# An antibody Fv against a Heliomicrobium carrier domain

The surface covered by this antibody, on a carrier domain-containing protein from Heliomicrobium, centred on a helix with a row of exposed valines. On one side lay a loop bearing leucines and an aspartate, and on the other a patch where methionine sat near acidic residues.

Target sequence: MQVERDRIVALIMDVLADVVEDEALPEGFPPKTDWNEQIKIFGRDGLLDSVGLVTLIVDVEQQVEEQTGRSIVLADERAMSQKQSPFQTIGTLADYVMTLF

Starting design: VH: EVQLQESGPSLVKPSQTLSLTCSVTGDSVTLLGWSWIRKFPGNKLEYMGYILYTGFAFYHPSLKSRISITRDTSKNQHYLQLSSVTTEDTATYYCANLSLSYWGEGTLVTVSA VL: DIVLTQSPATLSVTPGDSVSLSCRASQSIGNYLHWYQQKSHESPRLLIKYAKKLQSGIPSRFSGSGSGTDFTLSINSVETEDFGMYFCQQTEDMIATFGGGTKLEIK

Predicted structure:
């Protein structure tokens, strides 16, 4: 069964919005209603630190399994060995998740 | 409440492998991962690395060629191995949770001929 | 790699003095800077997360300020139990790093 990329983008966006600590948001950062898949998750100018990233990963894995029945693992050798980090933006993470179906 | 305790040898010879165990006890707590930190003589701290609930580990770049962090979930234990040690590896070694809000008591390991 | 530089290395004070400890990051880390205390023969204790958030059970004489690259831990009216080492830590990277520490000692 094909899983739509837009569904995965929306899923990641919802999880990211729940994980981000208000104290961690940069001043003047766009409201969550204005977010798109270019939002940076981790790395330079990303919204999350390392603990936040691990939390997001766990929650995305759980939501993907709940919504699609597919069990995926994001924090592993394949993800961490990518030349370009899949955790850079909402979009890059969605693309990576799509490769695991 | 989570409690952590390091165990292992207090003296290791140069070129050998340092092996430590962290035992986790206490009430049920959902933890995302486990960390190893060391404090050198002179009070400098180094975050050595961590292992996630999935079993995947991340290591300090300076240690990547000689460090291994593993776990045994059935025993509630996780392990540090540091190969090819030198006297520069003499330190107090701590285990902790991922966010560093729970720490073990620490164990001094001396590397000496 | 992100380097954290703490200053001064040693600060000698009399109980009752108020002090400020500095931590400077080699690049912006937003507010992903945390402060720890370590007394002799004890494990480190988390004082402040996210630059400014005082942790439960930590006395209100401790406070944190700063963002980006320059951070300060302040202790208002130092007490005898406050002497020891103080470390900053960043969590912007996947592998956190610590500052070199500031030793707070009795004059």
């Amino acid at each position: 069964m094909q899983v739509e990329r837009d569904r995965i983008v929306a899923l990641i966006m919802d999880v990211l919005a729940d994980v981000v600590e208000d104290e961690a948001l940069p001043e003047g950062f766009p409201p969550k209603t204005d977010w798109n898949e270019q939002i940076k998750i981790f790395g330079r100018d990303g919204l999350l630190d390392s603990v936040g990233l691990v939390t997001l990963i766990v929650d995305v894995e759980q939501q993907v399994e709940e919504q699609t029945g597919r069990s995926i693992v994001l924090a592993d050798e394949r993800a961490m060995s990518q030349k370009q980090s899949p955790f850079q933006t909402i979009g890059t993470l969605a693309d990576y998740v799509m490769t695991l179906f | 409440e989570v409690q952590l305790q390091e165990s292992g040898p207090s003296l290791v010879k140069p070129s050998q492998t340092l092996s430590l165990t962290c035992s986790v006890t206490g009430d049920s707590v959902t933890l995302l991962g486990w960390s190893w930190i060391r404090k050198f003589p002179g009070n400098k701290l180094e975050y050595m690395g961590y292992i996630l609930y999935t079993g995947f580990a991340f290591y300090h770049p300076s240690l990547k060629s000689r460090i291994s962090i593993t776990r045994d979930t059935s025993k509630n234990q996780h392990y540090l191995q540091l190969s090819s040690v030198t006297t520069e590896d003499t330190a107090t070694y701590y285990c902790a949770n991922l966010s560093l809000s729970y720490w073990g008591e620490g164990t001094l390991v001396t590397v000496s001929a | 790699d992100i380097v954290l530089t703490q200053s001064p290395a040693t600060l000698s004070v009399t109980p009752g003095d108020s002090v400020s400890l500095s931590c400077r990051a080699s690049q912006s880390i937003g507010n992903y800077l945390h402060w720890y205390q370590q007394k002799s023969h004890e494990s480190p204790r988390l004082l402040i997360k996210y630059a400014k958030k005082l942790q439960s059970g930590i006395p209100s004489r401790f406070s944190g300020s700063g963002s980006g690259t320059d951070f300060t831990l302040s202790i208002n009216s130092v007490e005898t139990e406050d002497f020891g080492m103080y470390f900053c830590q960043q969590t912007e990277d996947m592998i956190a790093t610590f500052g070199g520490g500031t030793k707070l000692e009795i004059k």

We will mark binder residues HC for heavy chain or LC for light chain, and unmarked residues belong to the target. Numbering runs sequentially along each chain. All structures and outcomes came from computational prediction, and none was confirmed by experiment. Each mutant was compared with its parent, the best design up to that point.

## Mutant 1

We began with LC Tyr32Phe and LC Met94Ile. The tyrosine had hydrogen-bonded to the Leu47 backbone and rested against Leu48 and Asp49, while the methionine touched Phe42 and Leu53.

Predicted affinity rose, and this became the parent. Phenylalanine lay against all three loop residues, isoleucine kept Phe42, and LC Tyr50 gained a hydrogen bond to Asp49. Removing the hydroxyl may have let the loop settle differently, though neither mutation was tested alone.

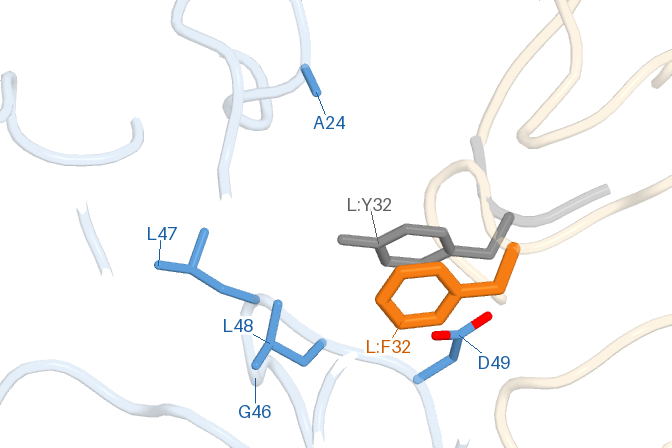
LC Tyr32Phe, with the old side chain gray, the new one orange, and target residues including Leu47, Leu48 and Asp49 blue. These views use one predicted model apiece and draw its polar contacts as dashes; a bond that most other predictions lack is treated as absent in the text.

## Mutant 2

HC Leu32Asn and HC Leu52Glu replaced leucines on the helix around Val54. LC Phe32Leu and LC Tyr50Phe changed the rings beside Asp49.

Predicted affinity fell sharply. No reliable pose emerged to explain why, although placing a charge against Val54 was plausibly costly.

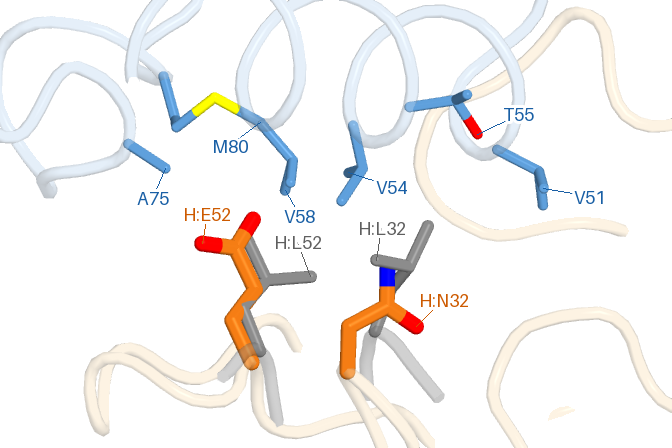
HC Leu32Asn and HC Leu52Glu, laid onto the parent's pose near Val54, Thr55 and Val58.

## Mutant 3

LC Thr91Asn changed a hydrogen-bond partner of Asp49, and LC Ile94Ser changed the residue against Phe42.

The pair was expected to reduce affinity. Asparagine kept the bond, but serine hardly reached Phe42, suggesting a loss of hydrophobic packing.

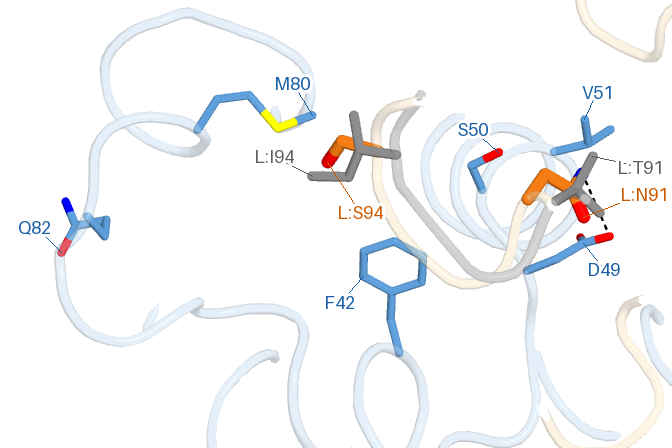
LC Thr91Asn and LC Ile94Ser near Phe42, Asp49 and Ser50.

## Mutant 4

Next came HC Thr54Tyr and LC Asp93Leu. The threonine had bonded to the Ala75 backbone, whereas the aspartate only grazed Ser50.

Predicted affinity decreased. Tyrosine touched Ala75 without that hydrogen bond, a possible cause, and leucine added no firm contact.

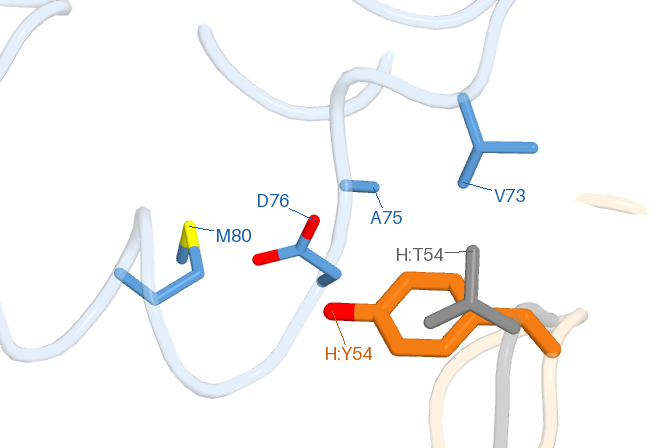
HC Thr54Tyr beside Ala75 and Asp76.

## Mutant 5

HC Leu32Met altered the contact with Val54, Thr55 and Val58, while LC Thr91Gln lengthened a side chain bonded to Asp49.

This was expected to be a weaker binder. Methionine preserved the helix contacts, but glutamine bonded to Ser50, and Asp49 lost its bonds to both LC 91 and LC Tyr50. Glutamine was perhaps too long for that arrangement.

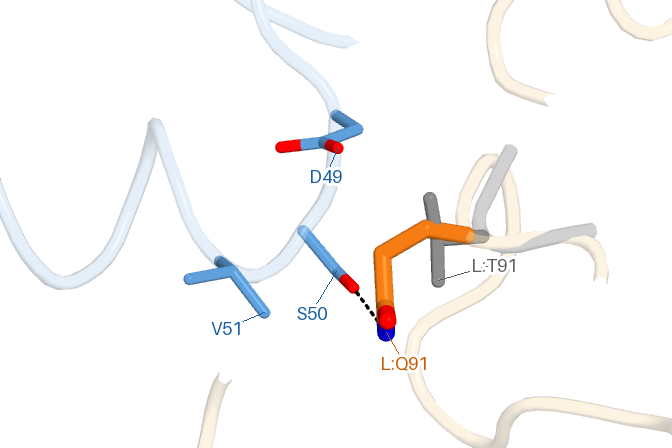
LC Thr91Gln beside Asp49, Ser50 and Val51.

## Mutant 6

HC Phe58Ile replaced a ring on Met80, and LC Phe32Tyr restored the hydroxyl beside Leu47, Leu48 and Asp49.

Predicted affinity dropped steeply. Isoleucine scarcely met Met80, and although the new tyrosine bonded to the loop backbone, LC Tyr50 lost Asp49. Added hydrogen bonds may thus have displaced a more useful one.

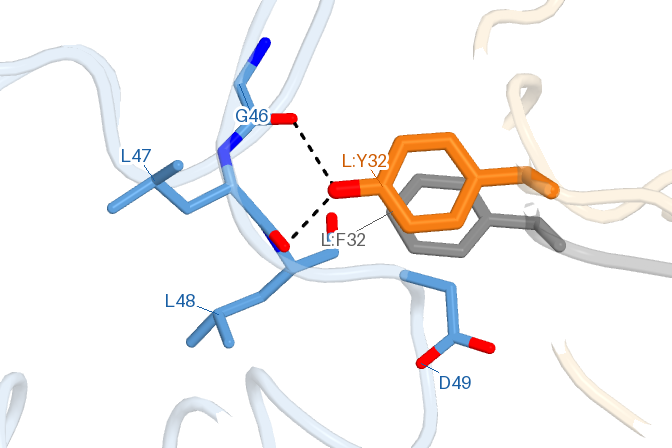
LC Phe32Tyr against the loop from Gly46 to Asp49.

## Mutant 7

HC Leu32Asn and HC Tyr53His changed residues covering Val54 and Val58, the tyrosine also bonding to Glu61. HC Thr54Gln and HC Phe56Ile changed two neighbours of Ala75.

Predicted affinity was essentially unchanged, and the parent stayed. Helix packing thinned, but glutamine bonded to Glu61 and the LC backbone gained bonds to Ser50, possibly compensating.

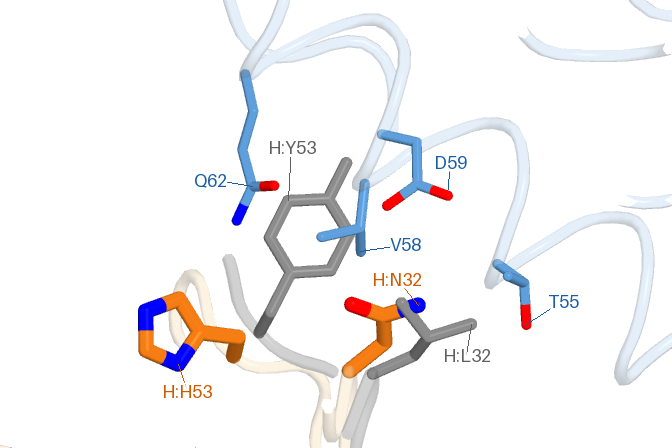
HC Leu32Asn and HC Tyr53His near Thr55, Val58 and Gln62, with the parent laid onto the new pose.

## Mutant 8

HC Phe56Val shrank a residue spanning Ala75, Asp76 and Glu77, while LC Asp93Arg replaced one that brushed Ser50.

Predicted affinity held about level, so neither was retained. Both new side chains made only glancing contacts, suggesting that the ring was dispensable in this parent.

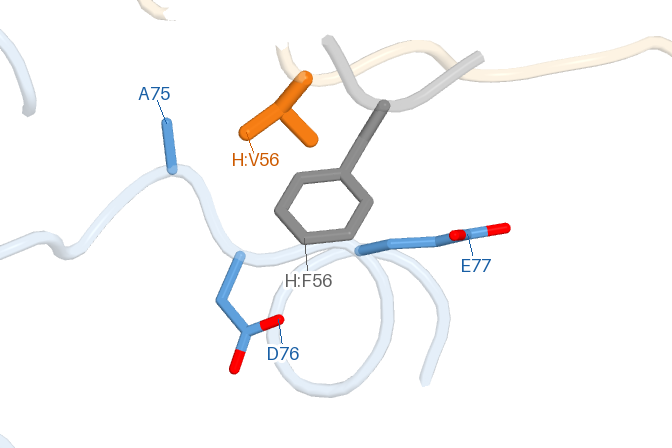
HC Phe56Val beside Ala75, Asp76 and Glu77.

## Mutant 9

HC Phe58Leu and HC Leu98Phe changed residues that touched Met80 and Val54, respectively.

Together they were predicted to boost binding, and both were carried forward. The new leucine had no lasting contact, but phenylalanine spread over Ser50, Val51 and Val54, and HC Phe56 picked up Met80. Broader coverage of the helix seemed the likelier contribution.

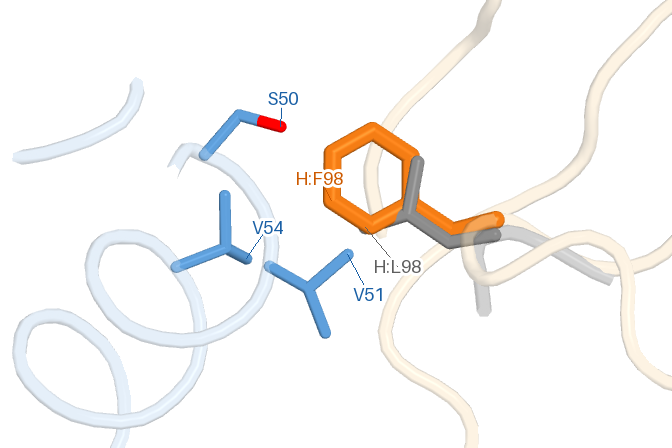
HC Leu98Phe against Ser50, Val51 and Val54.

## Mutant 10

HC Leu32Phe enlarged a residue on Val54. HC Tyr53Leu replaced one that touched Val58 and Ala75 and bonded to Glu61.

Predicted affinity fell. Phenylalanine covered more helix, but leucine disengaged and HC Thr54 lost Ala75, losses that may have outweighed the gain.

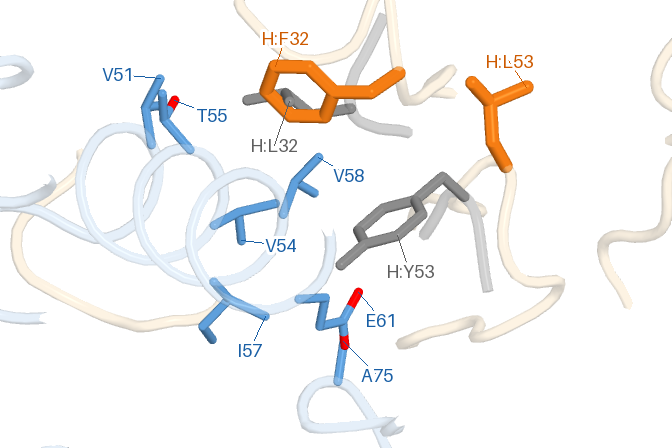
HC Leu32Phe and HC Tyr53Leu near Val54, Val58, Glu61 and Ala75.

## Mutant 11

We returned to the loop with LC Phe32Tyr and LC Tyr50Lys. Both old rings had rested on Asp49, the tyrosine also donating a hydrogen bond.

The combination was predicted to diminish binding. The new tyrosine bonded to the Leu47 backbone and lysine formed a salt bridge with Glu23, apparently a poor exchange for the Asp49 bond.

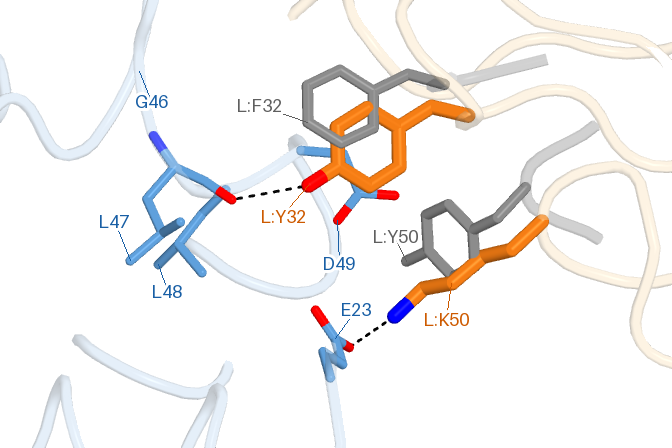
LC Phe32Tyr and LC Tyr50Lys near Glu23, Leu47 and Asp49.

## Mutant 12

HC Leu31Lys and LC Ile95Tyr changed two residues with no consistent hold on the target.

Predicted affinity increased, giving a new parent. Lysine remained unengaged, while tyrosine leaned on Glu77 and hydrogen-bonded to it. HC Leu58 also reached Glu77, and framework residue HC Lys64 formed a salt bridge with it. This cluster probably outweighed the bonds lost at Glu61 and Ala75.

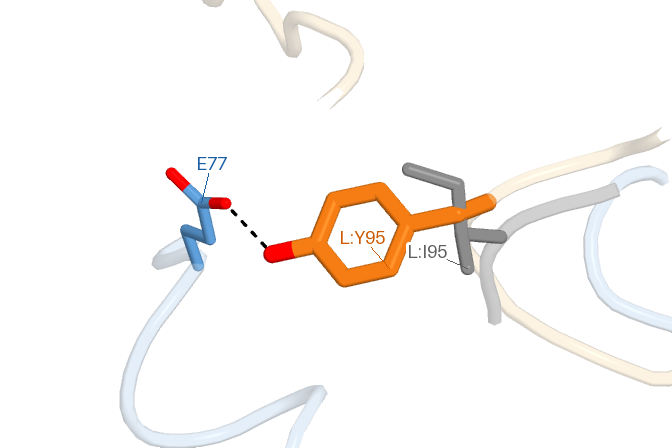
LC Ile95Tyr beside Glu77.

## Mutant 13

HC Phe56Met replaced the ring over Ala75, Asp76 and Met80, and HC Leu58His changed a neighbour of Glu77.

This was expected to be a much weaker binder. Methionine still lay on the patch, but histidine only skimmed Glu77 and LC Tyr95 lost its bond there. Disturbing that cluster was a plausible cause.

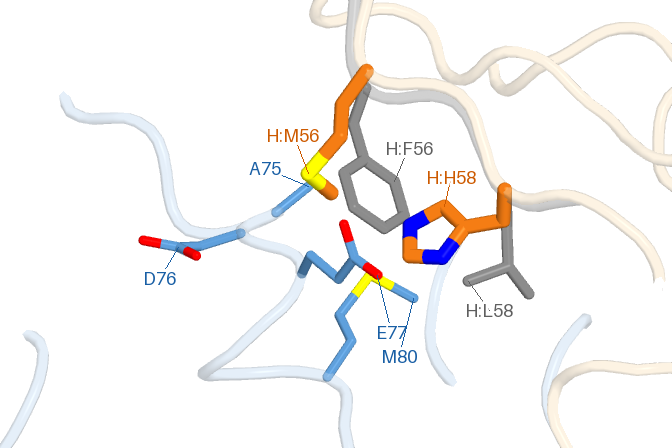
HC Phe56Met and HC Leu58His near Asp76, Glu77 and Met80, with the parent laid onto the new pose.

## Mutant 14

HC Tyr50Val, HC Phe56Gln and HC Leu58Arg changed residues around Met80 and Glu77, the first only loosely engaged. LC Thr91His replaced a partner of Asp49, Ser50 and Val51.

Predicted affinity decreased greatly. The pose shifted, the three HC positions made little or no contact, and Asp49 lost both hydrogen bonds. Weakening both flanks probably mattered, but no single mutation could be blamed.

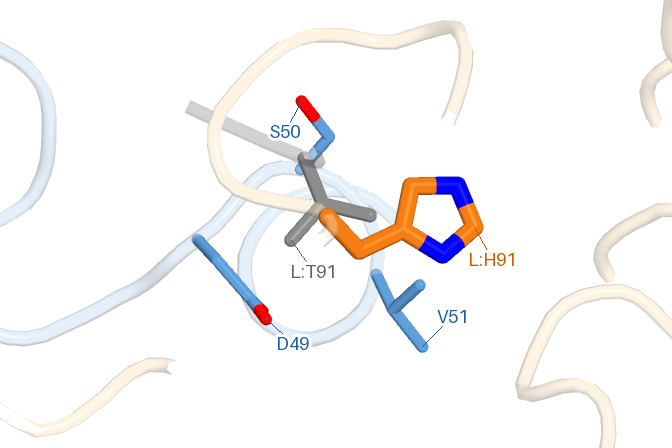
LC Thr91His near Asp49, Ser50 and Val51.

## Mutant 15

HC Phe56Ser replaced the ring on Ala75, Asp76 and Met80, and LC Phe32Leu the ring on Leu48 and Asp49. HC Tyr59Leu and LC Tyr95Phe changed tyrosines that respectively grazed and bonded to Glu77.

These were expected to reduce affinity severely. In a shifted pose, only LC Leu32 among the four kept a contact, and LC Tyr50 lost Asp49. Again, both flanks appeared to have loosened.

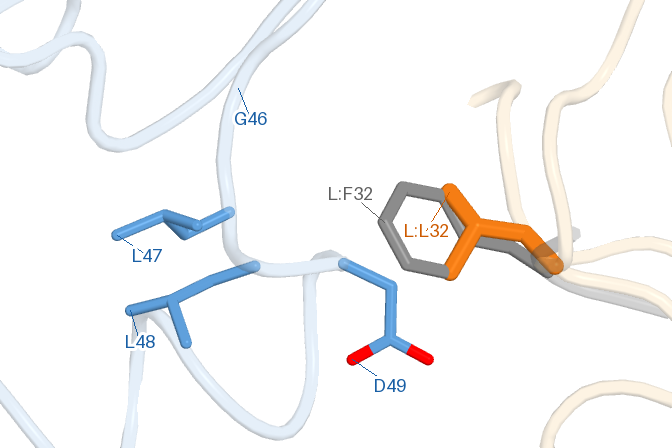
LC Phe32Leu beside Leu47, Leu48 and Asp49.

## Mutant 16

LC Tyr50Leu replaced a hydrogen-bond donor to Asp49, and LC Ile94Val shortened a residue touching Phe42, Met80 and Ser81.

Predicted affinity declined. Leucine hardly reached Asp49 and valine kept only Phe42, so either loss could have contributed.

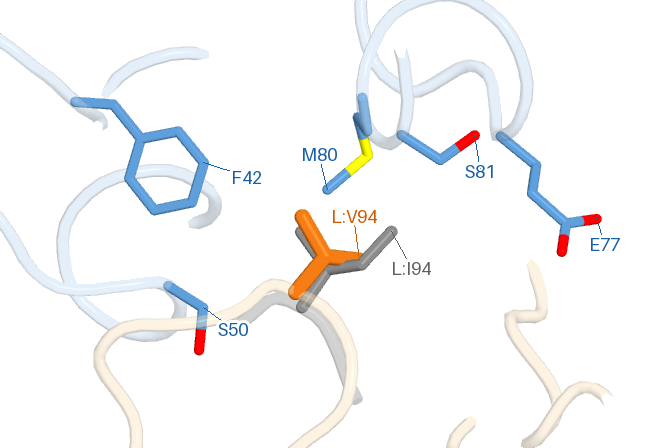
LC Ile94Val near Phe42, Met80 and Ser81.

## Mutant 17

HC Ser99Arg came with LC Gly30Ser, LC Glu92Ala and LC Ala96Thr. The old serine had brushed Val51, and the glutamate Phe42, Gly43 and Ser50. The other two had no stable contacts.

The set was expected to enhance affinity and was kept. Arginine lay along Val51 and hydrogen-bonded to Thr55, while the LC mutations added no contacts. That made arginine the likeliest contributor, although it was never tested alone.

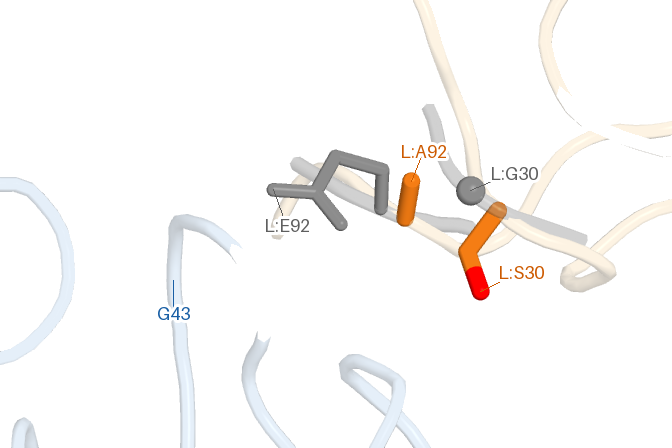
LC Glu92Ala and LC Gly30Ser, shown with Gly43.

## What this target asked of a binder

Mutant 17 was the best overall, combining the mutations of mutants 1, 9, 12 and 17. Its interface was modelled with confidence, and its predicted affinity stood far above the starting design's.

Final design: VH: EVQLQESGPSLVKPSQTLSLTCSVTGDSVTKLGWSWIRKFPGNKLEYMGYILYTGFALYHPSLKSRISITRDTSKNQHYLQLSSVTTEDTATYYCANFRLSYWGEGTLVTVSA VL: DIVLTQSPATLSVTPGDSVSLSCRASQSISNFLHWYQQKSHESPRLLIKYAKKLQSGIPSRFSGSGSGTDFTLSINSVETEDFGMYFCQQTADIYTTFGGGTKLEIK

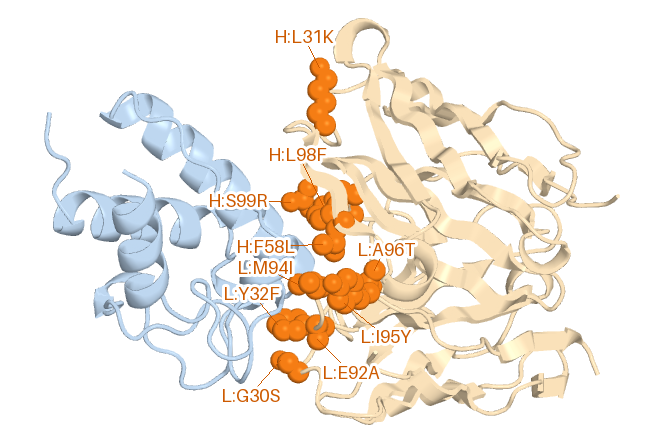
The final complex, with the target pale blue, the binder pale orange, and side chains that differ from the start as orange spheres.

On the central helix, the predictions favored hydrophobic cover for Val51, Val54 and Val58, supplied by HC Phe98, HC Leu52, HC Leu32 and HC Tyr53. The long side chain of HC Arg99 added a polar tip that reached Thr55.

At the Asp49 loop, they favored hydroxyl donors at LC Tyr50 and LC Thr91, a plain aromatic ring at LC Phe32, and backbone bonds to Ser50. Nearby, hydrophobic LC Ile94 bridged Phe42 and Met80. On the other flank, they favored surrounding Glu77 with a donor at LC Tyr95, nonpolar HC Leu58 and positively charged HC Lys64.

The predictions argued against shrinking LC 94, enlarging LC 91, placing polar residues at HC 58, or trading the Asp49 bonds for new ones elsewhere. Because mutations always came in groups, each of these preferences remained an inference.